Editing a minibinder against a DUF302 domain-containing protein

The binder covers a surface made of two parts of its target, a DUF302 domain-containing protein from Pseudomonadota. One is an extended, largely hydrophobic strand at the N-terminus, which pairs with the binder's first strand. The other is a helix near the C-terminus, where alanines lie among charged side chains. All structures and binding outcomes here are computational estimates, and none has been measured.

Target sequence: MLKVLITALVFVTLGANARADDLIAVKSTRPVKETLDRLQKLVTDDGFFIVGRVPHSEAAKDAGLTLRPTELMIFGKPQSGTPIMVCNQRAGIDLPLHALAWQDEVGQVWLGMVDPKALKERYALGPNCDGAIATMKAAVRKLLDGATTP

Starting binder, 91 residues: DNKGKTLEIELVFRIWVFDDKGKFIPFLLVTIIIKGGRTWLFFEGKKVTPEELVEEAKKYLPEDALEELLSMMKETYEEAMKIVKAFEAQN

Each variant is compared with the parent sequence, the best design so far. Target residues are marked as such, and all others belong to the binder.

1. What does Lys5Met/Glu8His do to the starting design? Prediction: It is computed to be unfavorable. In the parent sequence, loop residue Lys5 rests on target Ala16, while Glu8 on the first strand forms a salt bridge with target Lys137. The variant has no reliable bound arrangement. Losing the negative charge may contribute, but the edits cannot be separated.

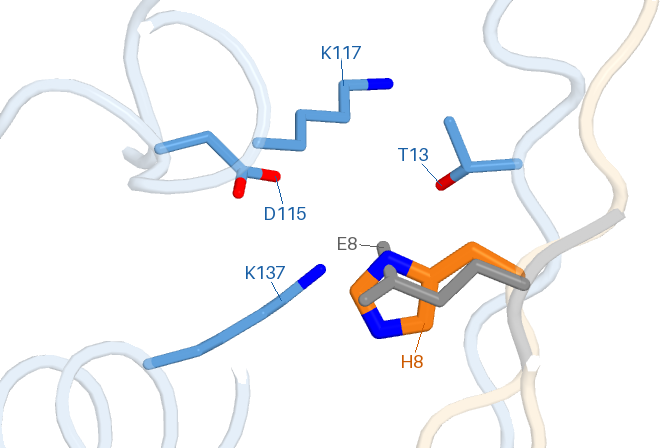
Glu8His overlaid on the parent's pose near target Thr13, Asp115, Lys117 and Lys137, with the old side chain gray, the new one orange and target residues blue. Each close-up shows one of several predicted models, with close polar atoms joined by dashes; the description keeps to bonds found in a majority of the models.

2. How does Leu7Ser/Phe18Val/Phe42Val/Lys46Gly fare? Prediction: This set is computed to be strongly unfavorable. Leu7 and Phe18, at opposite ends of the first strand, lie against target Leu14 and Lys3 respectively. Phe42 on the third strand covers target Ala134, Thr135 and Ala138, while loop residue Lys46 hardly reaches the target. Smaller side chains plausibly give up packing, though the variant cannot be placed with confidence.

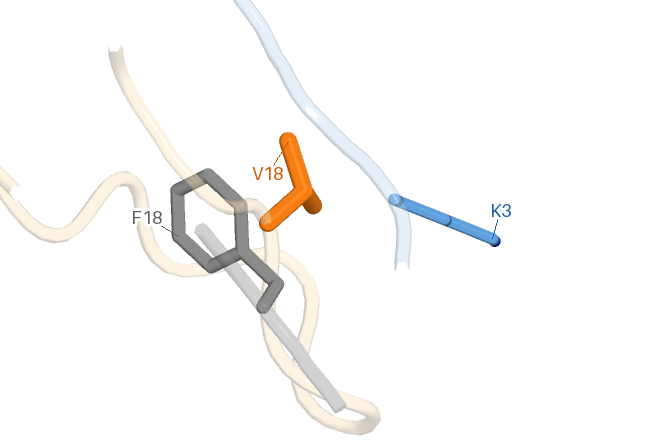
Phe18Val overlaid on the parent's pose beside target Lys3.

3. What follows from Leu29Ile/Lys35Val, both on the second strand? Prediction: The pair is computed to be strongly favorable and is carried forward. Ile29 keeps leucine's contacts with target Arg141 and Lys142 and adds target Asp145. Position 35 trades target Lys120 for target Asp130, and Ile33 now also meets target Ala138. Beta-branched side chains suit strands, so these may help seat the sheet against the helix.

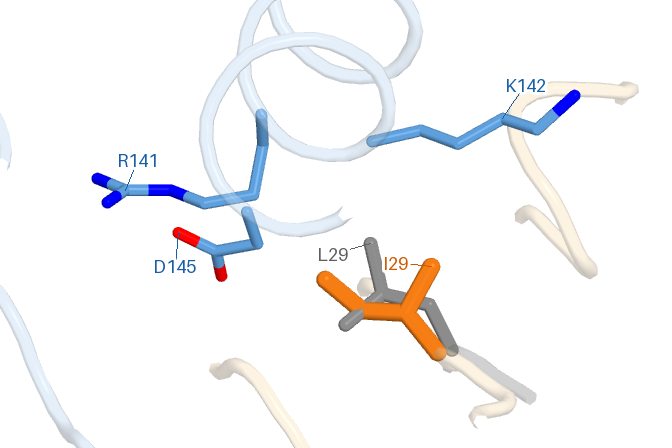
Leu29Ile with target Arg141, Lys142 and Asp145.

4. What is the effect of Thr6Glu/Arg14Thr/Trp16Val/Glu68Phe? Prediction: The combination is computed to be strongly unfavorable. Backbone hydrogen bonds persist, but on the first strand Thr14 loses arginine's contacts with target Leu9 and Asp145, and Val16 no longer packs against target Leu5 and Pro150. Loop residue Glu6 approaches target Asp130, which may repel it, while helical position 68 still touches target Ile6. No single change can be blamed.

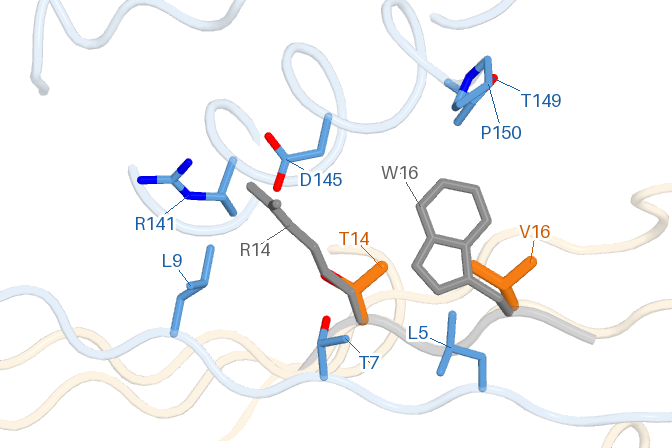
Arg14Thr/Trp16Val with target Leu5, Thr7, Leu9, Asp145 and Pro150.

5. Where does Leu7Ser/Glu10Val/Val17Thr/Arg38Leu lead? Prediction: It is computed to be highly unfavorable, and no dependable complex emerges. In the parent sequence, Glu10 on the first strand forms salt bridges with target Lys137 and Arg141, as Arg38 on the third does with target Asp130. Leu7 touches target Leu14, and Val17 touches target Leu2 and Val4. The likely mismatch runs both ways, with nonpolar groups facing charges and hydroxyls facing hydrophobic surface.

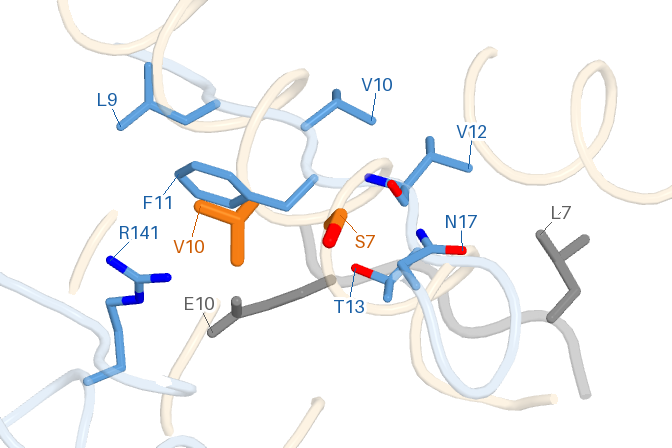
Leu7Ser/Glu10Val overlaid on the parent's pose near target Phe11, Thr13, Asn17 and Arg141.

6. What happens with Glu10Thr/Trp40Phe? Prediction: Together they are computed to be strongly unfavorable. Threonine cannot reproduce the salt bridges of Glu10, and phenylalanine offers a smaller ring where Trp40, on the third strand, covers target Asp130, Gly131 and Ala134. Either loss could matter, but the variant's placement is too uncertain to show new contacts.

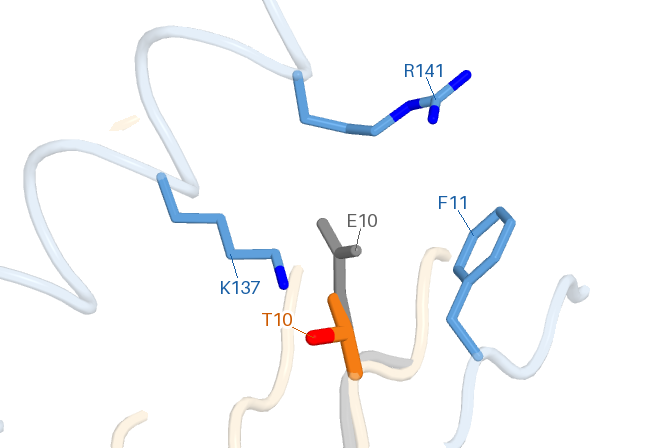
Glu10Thr with target Phe11, Lys137 and Arg141.

7. How does the design respond to Glu8Trp/Pro62Asp? Prediction: The change is computed to be strongly unfavorable, leaving the bound geometry unresolved. Tryptophan puts a bulky neutral ring where glutamate pairs with target Lys137. Pro62 only grazes target Leu2 and Val4, although replacing it might loosen its loop.

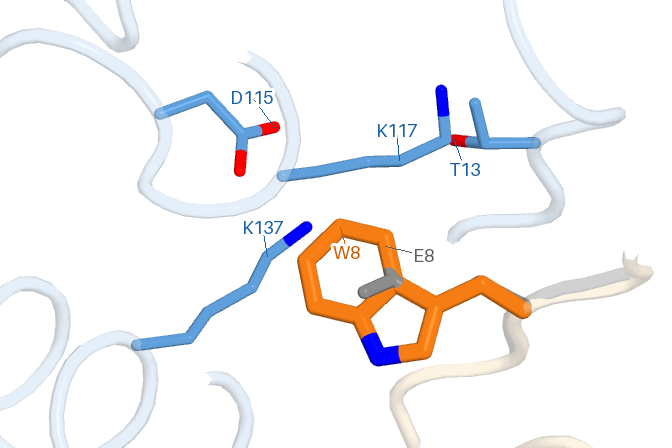
Glu8Trp overlaid on the parent's pose near target Thr13, Asp115, Lys117 and Lys137.

8. What about Glu8Phe/Glu44Ala? Prediction: This variant is computed to be highly unfavorable and has no trustworthy pose. Phe8 lacks the charge that complements target Lys137, and alanine shortens a loop side chain that leans on target Lys142. Removing these acids probably weakens the match to the helix's basic residues.

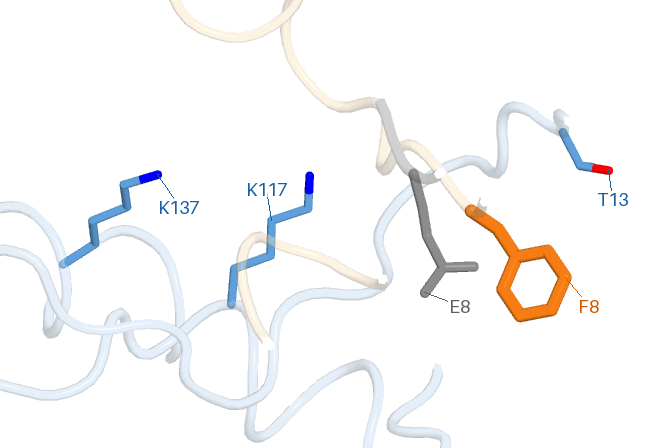
Glu8Phe with target Thr13, Lys117 and Lys137.

9. What comes of Phe18Tyr/Thr31Glu/Gly45Ala/Ala65Ser? Prediction: Computed to be favorable, this set joins the parent sequence. Glu31 on the second strand keeps threonine's contact with target Ala138 and reaches target Arg141. In a loop, Ala45 settles against target Ala138, Ala139 and Lys142, which glycine only brushes. Tyr18 keeps its backbone bond to target Lys3 but loses the packing there, and helical position 65 stays on target Val4. Fuller coverage of the target helix may explain the gain.

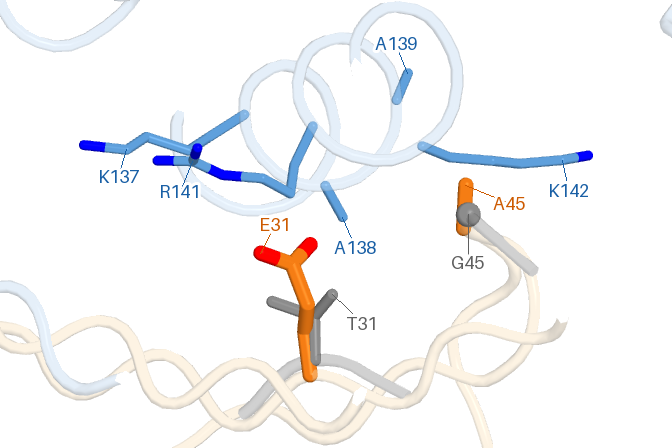
Thr31Glu/Gly45Ala with target Ala138, Ala139, Arg141 and Lys142.

10. How does Ile9Met/Asp19Val/Phe27Tyr/Ile33Val compare? Prediction: It is computed to be strongly unfavorable. Before the edits, Ile9 touches target Val12 and loop residue Asp19 skims the target's N-terminus. On the second strand, Phe27 covers target Asp145, Gly146 and Thr149, and Ile33 covers target Ala134, Lys137 and Ala138. These sites may be sensitive to shape, but without a credible complex the cause remains open.

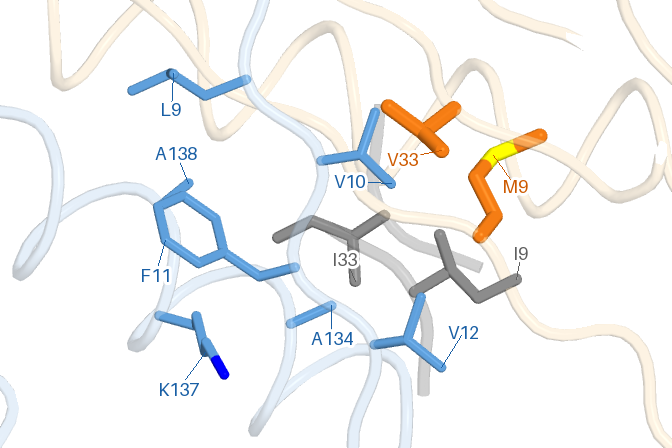
Ile9Met/Ile33Val overlaid on the parent's pose near target Val12, Ala134, Lys137 and Ala138.

11. What does Thr6Ser/Glu8Arg bring? Prediction: The result is computed to be strongly unfavorable, with no well-defined binding mode. Serine removes a methyl group from Thr6, which lies against target Lys120. Arginine might complement nearby target Asp115, but it reverses the charge facing target Lys137, a plausible cost given the other replacements of Glu8.

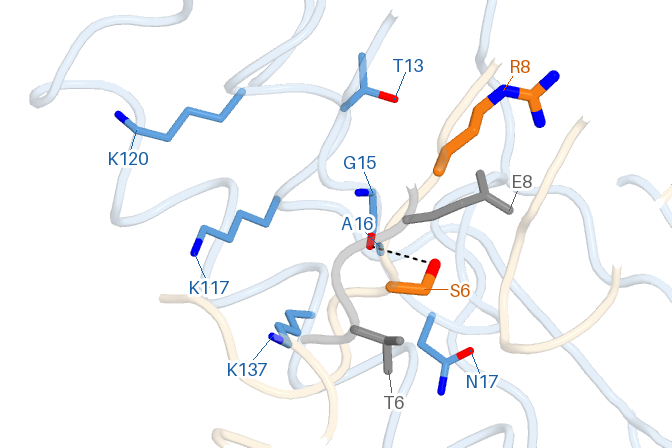
Thr6Ser/Glu8Arg with target Thr13, Gly15, Lys117, Lys120 and Lys137.

12. What is the outcome of Glu31Thr/Arg38Lys? Prediction: These edits are computed to be highly unfavorable. Thr31 retains target Ala138 but lets go of target Arg141. Arg38 hydrogen-bonds to the backbone of target Pro127 and pairs with target Asp130, whereas Lys38 makes no lasting contact. Positive charge alone seems unable to replace arginine's branched group, though either edit could drive the outcome.

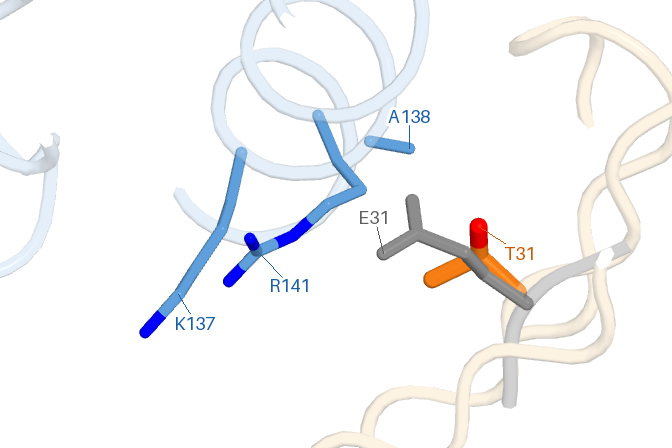
Glu31Thr with target Lys137, Ala138 and Arg141.

13. Which way does Trp16Tyr/Pro26Arg move the design? Prediction: It is computed to be favorable, and both edits are kept. Tyr16 preserves the backbone bond to target Leu5 but sheds tryptophan's packing against target Leu5, Thr149 and Pro150. Position 26, on the second strand, has no consistent target contact before or after. Elsewhere, Phe24 reaches target Thr149, and Arg14 gains a hydrogen bond to target Thr7 while its salt bridge with target Asp145 gives way to packing. These mixed changes do not clearly explain the gain.

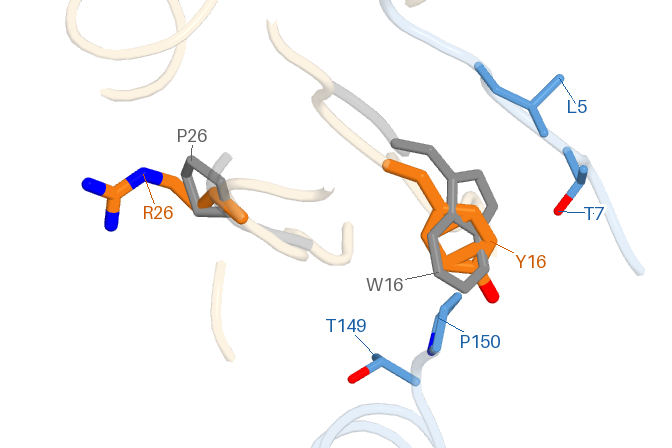
Trp16Tyr/Pro26Arg with target Leu5, Thr7, Thr149 and Pro150.

14. What results from Ile9Arg/Leu11Val/Glu31Asn/Phe42Leu? Prediction: As a group, they are computed to be strongly unfavorable. First-strand positions 9 and 11 still touch target Val12 and Val10 respectively. However, Asn31 loses target Arg141 and Leu42 loses target Ala134, while Val12, Ile33 and Ala45 also give up helix contacts. Thinner coverage of the target helix is a possible cause, as is the new charge beside target Val12.

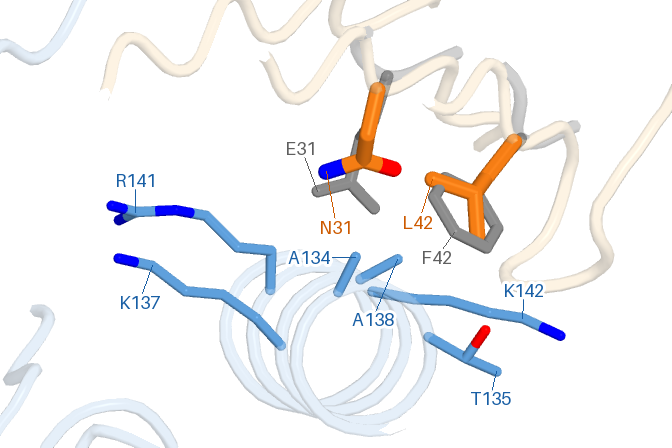
Glu31Asn/Phe42Leu with target Ala134, Thr135, Ala138 and Arg141.

15. How does Leu61Phe/Glu68Asp turn out? Prediction: It is computed to be unfavorable. Loop residue Leu61 rests on target Val4 and helical Glu68 on target Ile6, and neither replacement holds its contact. The ring may fit poorly, and aspartate may be too short to reach.

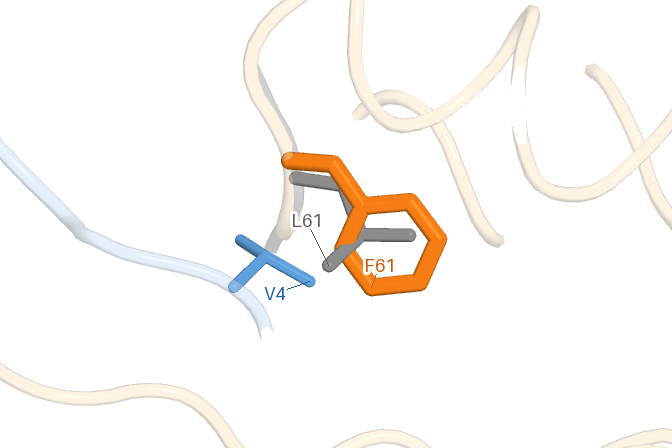
Leu61Phe with target Val4.

The best design is variant 13, which carries Trp16Tyr/Phe18Tyr/Pro26Arg/Leu29Ile/Thr31Glu/Lys35Val/Gly45Ala/Ala65Ser. Relative to the start, it is computed to be strongly favorable, and its interface is confidently modelled.

Final sequence: DNKGKTLEIELVFRIYVYDDKGKFIRFLIVEIIIVGGRTWLFFEAKKVTPEELVEEAKKYLPEDSLEELLSMMKETYEEAMKIVKAFEAQN

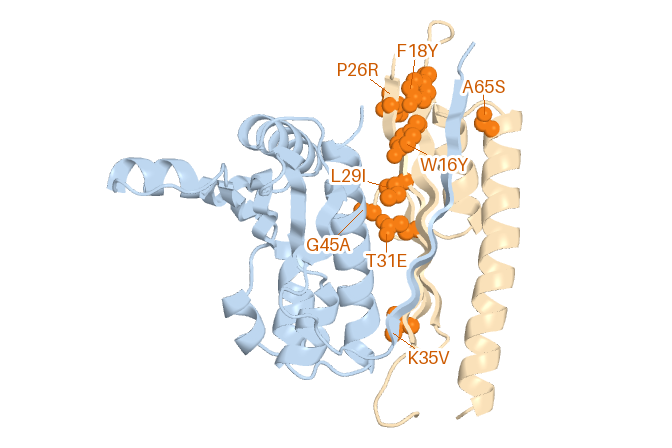
The final complex, with the target pale blue, the binder pale orange and side chains that differ from the start as orange spheres.

What does this target want? Every variant combines edits, so preferences at single positions are inferences. The predictions favor a binder strand, positions 8 to 18, that pairs backbone to backbone with the target's N-terminal strand. Hydrophobic Ile9, Leu11 and Val17 line that pairing, Leu61 and the long Glu68 flank it, and tyrosine is accommodated at 16 and 18.

Against the target helix, the predictions favor glutamates at 8, 10 and 31 near target Lys137 and Arg141, and arginine at 38 for target Asp130. They also favor beta-branched Ile29, Ile33 and Val35, aromatic Phe27, Trp40 and Phe42, and alanine at 45. They disfavor sets of edits that neutralize or reverse those glutamates, bring an acid near target Asp130, or shrink the rings covering the helix's alanines.